The starting design is a 64-residue minibinder, a long opening loop followed by three helices, set against an RNA 2',3'-cyclic phosphodiesterase from the Patescibacteria group.

Target sequence: MKRIFLGIDLPHELKNKIEKLKNEYQLKNLPIKLVEPENSHIAFKFLADLTDEQIARVAETVSRAVENFKCFNVSISGCLAFPNFEHARVLALKVVSPNLNGLATKLFSRFNELDFIEPEQRPYAPHVTLGRIKDTLTLSQQQKISQLKFGAEFLVDRLQLFHSQLTADGPAYAVLKNFQLK

Starting binder: MSYKPSNGLFIILEEFLQDLLFDPDSDAFLEETIEIVKAVYGDTPEQRRFVREIERLLEERRRQ

Structure prediction before any mutation:
Amino acid sequence: MKRIFLGIDLPHELKNKIEKLKNEYQLKNLPIKLVEPENSHIAFKFLADLTDEQIARVAETVSRAVENFKCFNVSISGCLAFPNFEHARVLALKVVSPNLNGLATKLFSRFNELDFIEPEQRPYAPHVTLGRIKDTLTLSQQQKISQLKFGAEFLVDRLQLFHSQLTADGPAYAVLKNFQLK
Amino acid sequence: MSYKPSNGLFIILEEFLQDLLFDPDSDAFLEETIEIVKAVYGDTPEQRRFVREIERLLEERRRQ
Repeated sequence: MKRIFLGIDLPHELKNKIEKLKNEYQLKNLPIKLVEPENSHIAFKFLADLTDEQIARVAETVSRAVENFKCFNVSISGCLAFPNFEHARVLALKVVSPNLNGLATKLFSRFNELDFIEPEQRPYAPHVTLGRIKDTLTLSQQQKISQLKFGAEFLVDRLQLFHSQLTADGPAYAVLKNFQLK
Repeated sequence: MSYKPSNGLFIILEEFLQDLLFDPDSDAFLEETIEIVKAVYGDTPEQRRFVREIERLLEERRRQ
């Protein structure tokens, strides 16, 4: 079985802007494991551990869902902290796009028809994870991240099905399949 | 308006757990995280699922 998720890899230009953001706010000085540029993404859904046959059914479902879906822009802004800035565990950049949410709704509706996928009925809240907090932030650190400013846009022209492998240095992502938009 | 629990919470929680599978020193932080999630989100299906996944991870580590 393989741990699988569906998402969008980020363009090189956006990854560079995110790296500049990490340097500007000195995020490496926080108790945080930062997401490496090659792993930066927008996730639709983590599908859990799947067999090769189940992965093939997921890939067919995605291909049909995006068959006539046009490319679209997304806006990236910051910052979010889960569950909140006082008790931060994950830092992320907020993603905004009506078309992205429309695509997610279509994908989740199709995935809910697969009996091996957990149903999803709640609103989609897209984001780009910056890093995982490893220890409690000081009040000064909490204030720094809550004031983080970021702005970017990019064209989404494809989706990816990813295989996530656990390593000592964090998850390693491999693209199993690309799905082109129109 | 503050970020409310939704599908986005579920996706973020899945990513958080994914990273912790290889961090054996994270038990105390995970236990604190359970209490924070219960307090912030209340008794919801997502909260119960997230807590169960952390508890399974912690139980598995105790047996090793």

Nothing here has been tested at the bench: the structures and all effects on binding are a model's predictions.

The binder's loop lies across target Phe46, Phe82 and His127. Its first helix runs past target Val90 and Arg132 toward Leu166, its second gathers around target Arg89, and its third forms salt bridges with target Glu118 and Arg122. Every replacement is made in the binder, and each mutant is compared with the incumbent, the best design so far.

Problem: Asp19 pairs with target Arg132, and Glu46 with target Arg122. What comes of changing Asp19 to Thr and Glu46 to Arg?

Solution: By the model, this mutant is less likely to bind, and it has no reliable placement on the target. Both acids faced arginines, so losing their charges, and reversing one, may be responsible. The two effects cannot be separated.

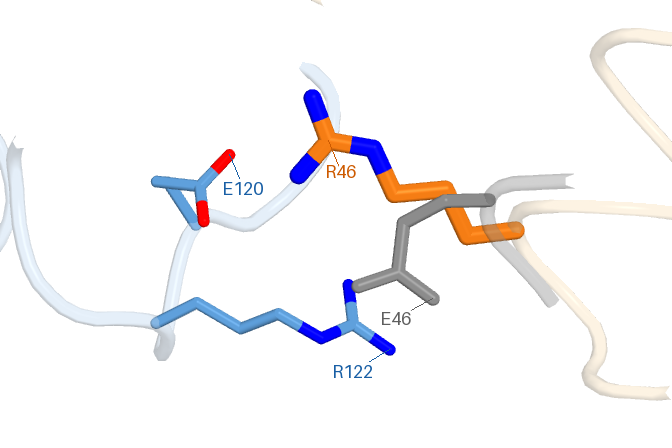
Glu46 to Arg near target Glu120 and Arg122, overlaid on the earlier pose, with the old side chain gray, the new one orange and target residues blue. Each close-up shows one of several predicted models, with close polar atoms joined by dashes; the text goes by what most predictions agree on, which may be fewer bonds.

Problem: Phe29 rests against target Arg89, Ile133, Lys134 and Asp135, while Tyr41 lies on target Phe82 and Pro83. What happens with Phe29 to Leu and Tyr41 to Ala?

Solution: The predicted chance of binding falls sharply, and the model cannot settle on a pose. Smaller side chains probably leave gaps where the rings packed, though either replacement could account for most of the loss.

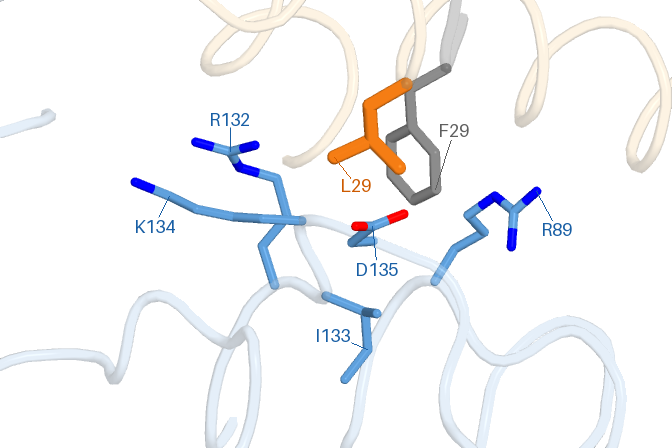
Phe29 to Leu, overlaid on the earlier pose, with target Arg89 and Arg132 through Asp135.

Problem: Leu21 only grazes target Leu166, and Glu32 forms a salt bridge with target Arg89. How do Leu21 to Lys and Glu32 to Ile fare?

Solution: Binding becomes less likely in the model, with no dependable pose. Isoleucine cannot balance the arginine's charge, a plausible cause, but the new lysine may also contribute.

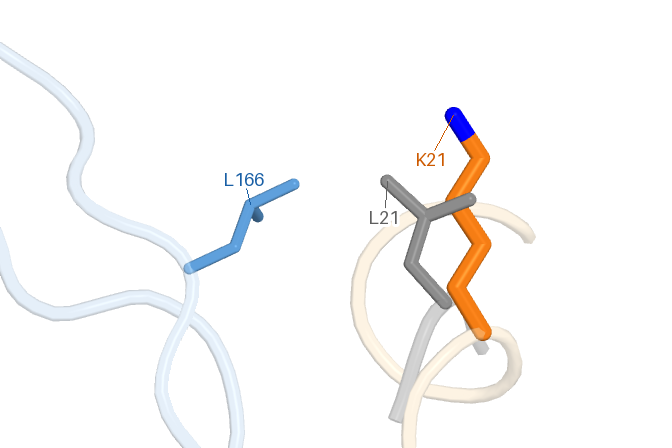
Leu21 to Lys beside target Leu166.

Problem: Phe16 packs against target Arg89 and Val90. What does Phe16 to Asp do?

Solution: The model rates the mutant less likely to bind and cannot place it with confidence. An acid near an arginine may sound attractive, but this spot seems to need a broad nonpolar surface against the valine and the arginine's carbon chain.

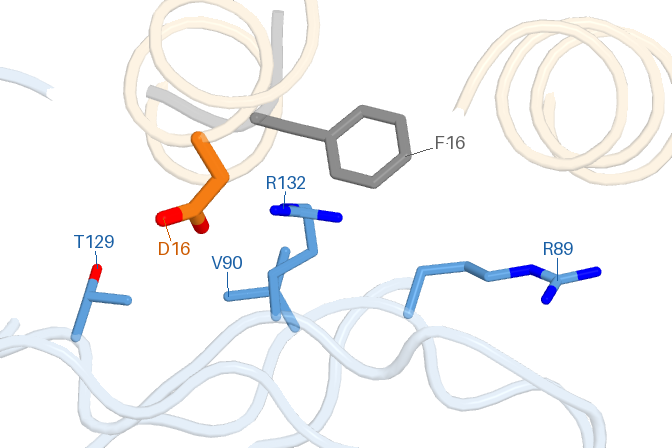
Phe16 to Asp among target Arg89, Val90, Thr129 and Arg132.

Problem: Ile36, in the second helix, touches target His87. What follows from Ile36 to Lys?

Solution: Modelled binding is less likely, and the pose becomes uncertain. Lysine trades compact hydrophobic bulk for a positive charge near target Arg89, which probably suits this patch poorly.

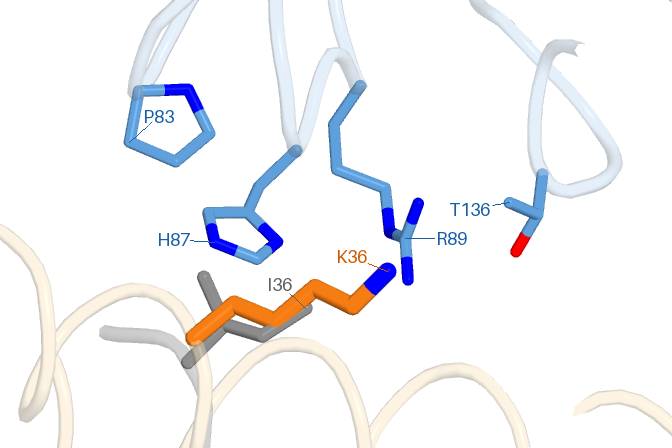
Ile36 to Lys with target Pro83, His87, Arg89 and Thr136.

Problem: Neighboring Glu35 has no lasting contact with the target. How does the charge reversal Glu35 to Arg play out?

Solution: The mutant is about as likely to bind, by the model, so the starting design remains the incumbent. The arginine finds no steady partner either, which presumably explains why the charge matters so little.

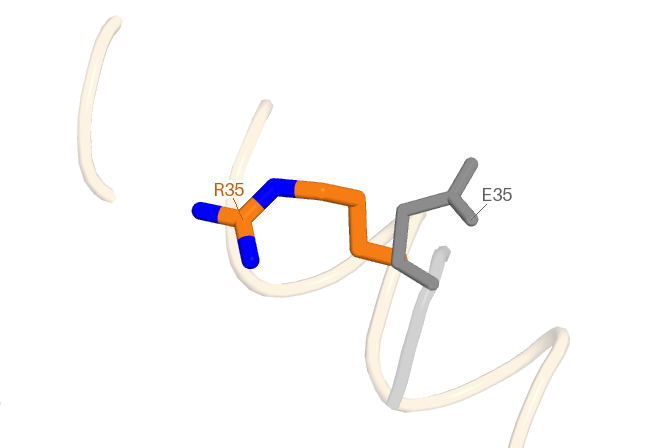
Glu35 to Arg, with no target residue close enough to draw.

Problem: Glu14 brushes target Phe46, while Thr33 packs on and hydrogen-bonds to target Arg89. What about Glu14 to Arg with Thr33 to Tyr?

Solution: This pair is far less likely to bind in the prediction, and no convincing pose emerges. Tyrosine may be too large for the threonine's place, and the new arginine may be repelled by target Arg3. Neither is tested alone.

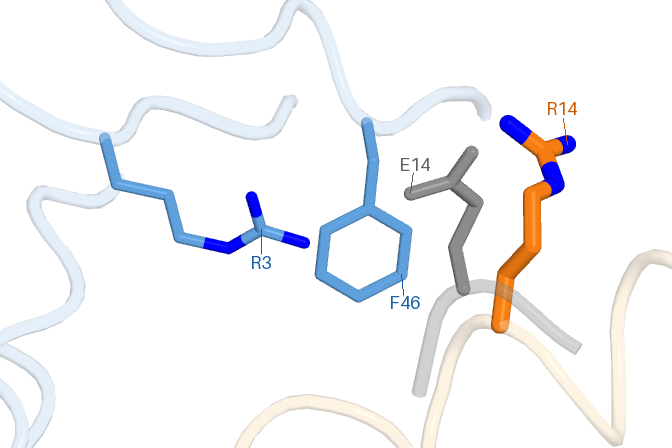
Glu14 to Arg near target Arg3 and Phe46, overlaid on the earlier pose.

Problem: Leu20, in the first helix, makes no regular contact with the target. What is the effect of Leu20 to Trp?

Solution: The computed likelihood of binding hardly moves, and the incumbent stays. The large ring gains no steady contact. Elsewhere, binder Tyr3 picks up target Phe82 as binder Leu9 and Leu13 lose it, apparently an even trade.

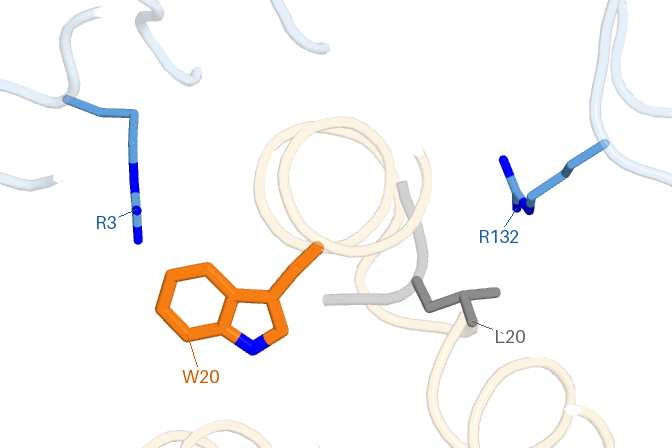
Leu20 to Trp with target Arg3 and Arg132.

Problem: Val40 sits against target Pro83. Does Val40 to Met change the picture?

Solution: The model finds binding neither more nor less likely, and valine is retained. Methionine packs on the same proline, suggesting that either nonpolar side chain can do this job.

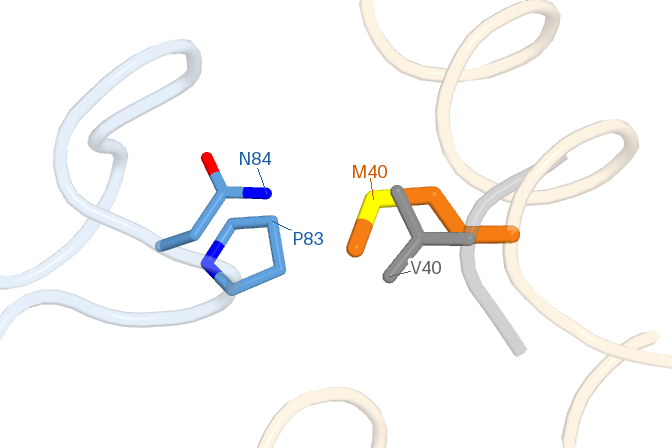
Val40 to Met beside target Pro83 and Asn84.

Problem: Phe10 and Asp25 both lie in loops, without steady target contacts. What results from Phe10 to Tyr and Asp25 to Pro?

Solution: The mutant is more likely to bind, by the model, and becomes the incumbent. Tyr10 packs on target Arg122 and Pro25 on target Lys134. Binder Asp23 gains a backbone hydrogen bond to that lysine, and binder Glu15 a salt bridge with target Arg132. Proline may steady the turn between the helices, but the credit belongs to the pair.

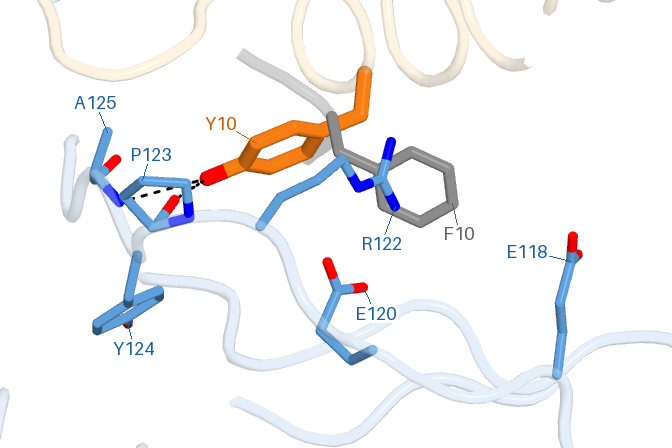
Phe10 to Tyr with target Glu118, Glu120 and Arg122 through Ala125.

Problem: Tyr10 now leans on target Arg122, while Glu15 touches target Val90, hydrogen-bonds to Thr129 and pairs with Arg132. Where do Tyr10 to Phe and Glu15 to Phe lead?

Solution: They leave the design less likely to bind, as modelled. Phe10 keeps the arginine contact. Phe15 packs on target Thr129 and Arg132 and makes a backbone hydrogen bond to the latter, but loses the glutamate's polar side-chain contacts. That may be the cost, although the missing tyrosine hydroxyl could also matter.

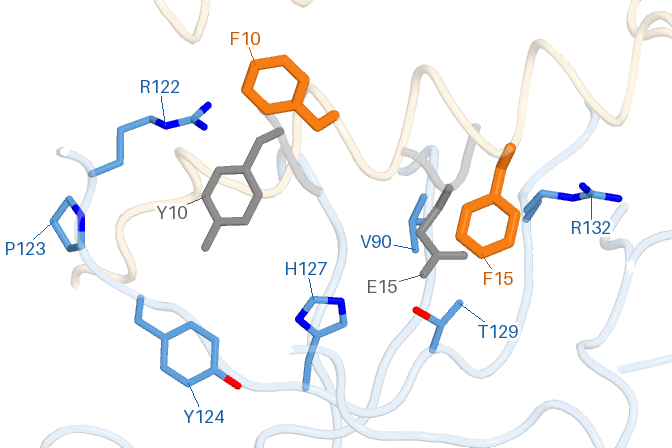
Glu15 to Phe and Tyr10 to Phe, with target residues including Arg122, Thr129 and Arg132.

Problem: Glu15 still reaches target Val90, Thr129 and Arg132, whereas Arg49 has no steady partner in this incumbent. How do Glu15 to Asp and Arg49 to Tyr compare?

Solution: Here the model judges binding less likely. Asp15 preserves the hydrogen bond and salt bridge but loses the packing, and Tyr49 stays clear of the target. The shorter acid may fit less well in this pose, or the tyrosine may act through the binder's own fold.

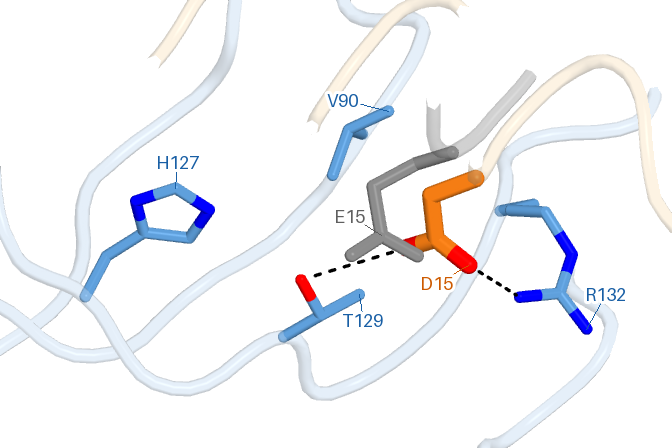
Glu15 to Asp among target Val90, His127, Thr129 and Arg132.

Problem: Tyr10 contacts target Arg122, and Ile11 packs on target Phe82 and His127. What happens with Tyr10 to Gln and Ile11 to Asn?

Solution: Predicted binding is about as likely as before, so neither is kept. Both amides hydrogen-bond to the backbone of target Phe46, and Asn11 also bonds to the backbone of target Phe44 and packs on Phe46. These new contacts seem to offset the old packing.

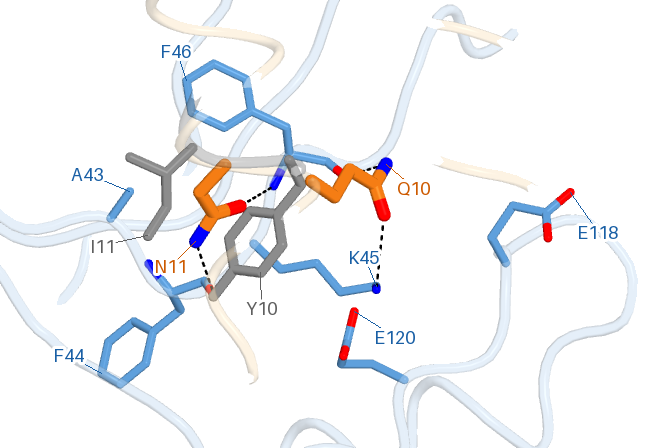
Ile11 to Asn and Tyr10 to Gln near target Ala43 through Phe46, Glu118 and Glu120, with the old binder overlaid on the new pose.

Problem: Phe22 lies along target Leu166, Thr167 and Ala168, while Leu58 has no lasting target contact. What do Phe22 to His and Leu58 to Ile bring?

Solution: The model makes this mutant more likely to bind, and it takes over as incumbent. His22 still packs on target Leu166 and now touches Gly170, hydrogen-bonding to its backbone. A ring with polar nitrogens plausibly suits this target loop. Ile58 remains out of contact, though an indirect contribution cannot be excluded.

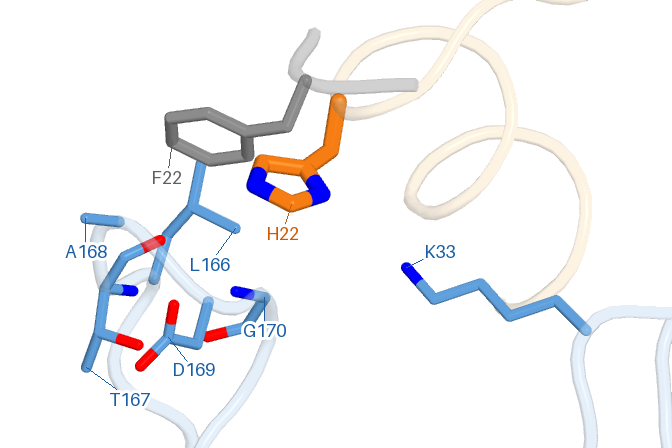
Phe22 to His with target Lys33 and Leu166 through Gly170.

Problem: Lys4, in the opening loop, holds no steady contact with the target. What does Lys4 to Arg do?

Solution: The modelled odds of binding are essentially unchanged, and lysine stays. Arginine carries the same charge and likewise finds no partner.

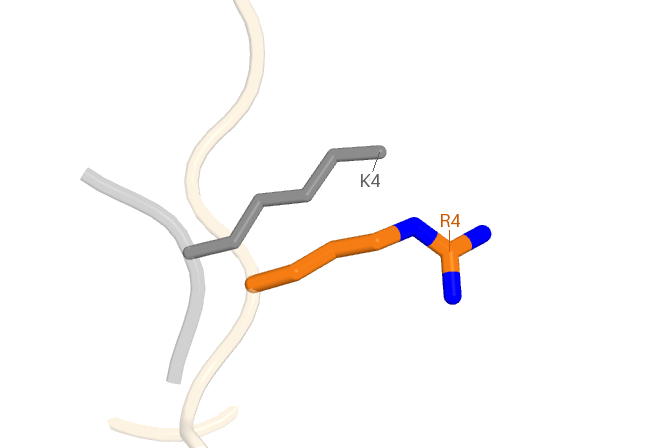
Lys4 to Arg, with no target residue within drawing range.

Problem: Ile12 packs against target Phe82, Val90 and His127. What comes of Ile12 to Asp?

Solution: By the model, the mutant is far more likely to bind, and it is the new incumbent. The pose shifts, leaving Asp12 against target Phe46. Binder Asn7 moves from target Glu120 and Pro123 to Leu80, binder Tyr3 meets target His87, and binder Ser6 forms a backbone hydrogen bond with target Pro83. Asp12's own contact does not explain the gain, which probably comes from the loop's new seating.

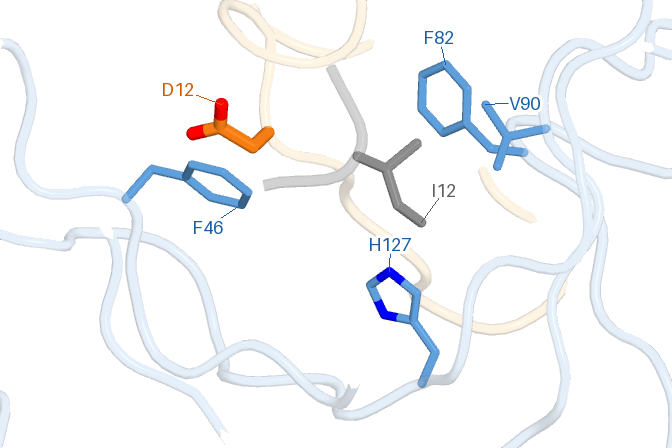
Ile12 to Asp with target Phe46, Phe82, Val90 and His127.

Problem: In this pose, Glu15 packs on target Phe46 and hydrogen-bonds to target Tyr173. How does Glu15 to Ala fare?

Solution: Binding is roughly as likely in the model, and the incumbent holds. Ala15 touches target Pro171, while binder Glu14 gains target Leu166 and binder Asp19 loses its salt bridge with target Lys134. The glutamate appears dispensable here, so any earlier preference for it may have depended on the pose.

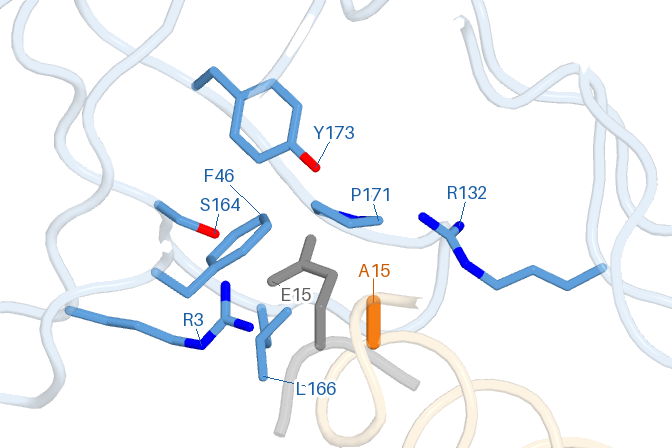
Glu15 to Ala with target residues including Phe46, Pro171 and Tyr173.

Problem: Ser2 makes a backbone hydrogen bond with target Asn84, and Leu20 now just skims target Lys134. What follows from Ser2 to Asp and Leu20 to Ile?

Solution: The mutant comes out about equally likely to bind in the prediction and is not adopted. Asp2 keeps the bond and Ile20 the faint touch, suggesting that neither contact depends much on the side chain.

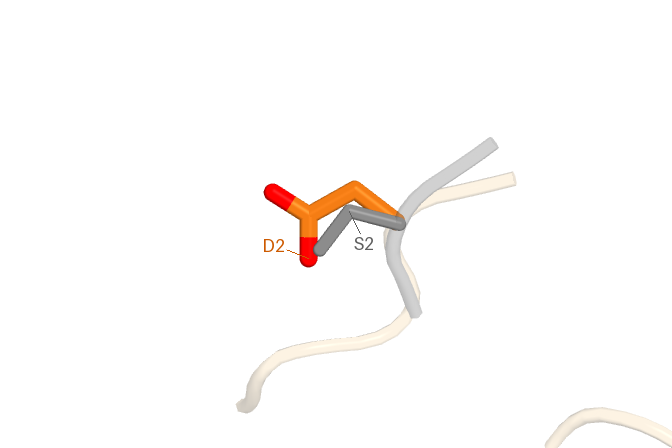
Ser2 to Asp, with no target residue near enough to show.

The best design overall carries Phe10 to Tyr, Ile12 to Asp, Phe22 to His, Asp25 to Pro and Leu58 to Ile. The model places it confidently and finds it far more likely to bind than the starting design.

Final binder: MSYKPSNGLYIDLEEFLQDLLHDPPSDAFLEETIEIVKAVYGDTPEQRRFVREIERLIEERRRQ

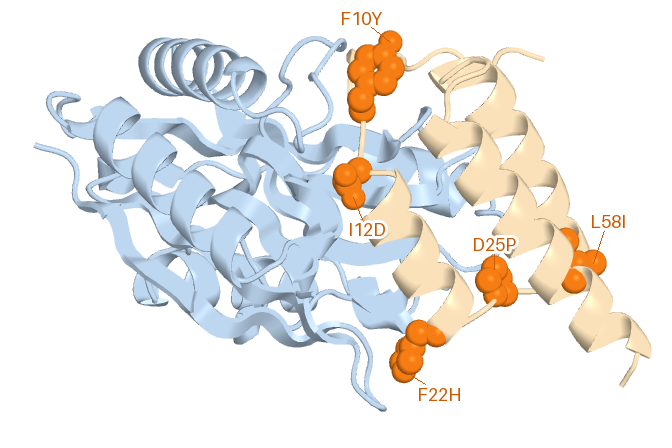
The whole final complex, with the target pale blue, the binder pale orange and side chains that differ from the start as orange spheres.

For this target, the predictions favor a nonpolar core bordered by acids and hydrogen-bonding groups. Keep binder Phe16 against target Arg89 and Val90, and binder Ile36 against target Phe82, Pro83 and Arg89. The charged replacement tried at each lowers predicted binding. Evidence from paired replacements also supports aromatic rings at binder positions 29 and 41, small polar Thr33 and acidic Glu32 beside target Arg89, and acidic Asp19 near target Arg132 and Lys134. Avoid shrinking those rings, enlarging the threonine or removing those charges.

The clearest predicted gain comes from aspartate in place of isoleucine at binder position 12, with the loop reseated. Histidine at 22 against the target loop around Gly170, tyrosine at 10 on target Arg122 and proline at 25 on target Lys134 are also favored, though each arrives with a companion replacement. Binder positions 4, 15 in the final pose, 20, 35 and 40 tolerate a change without a predicted gain.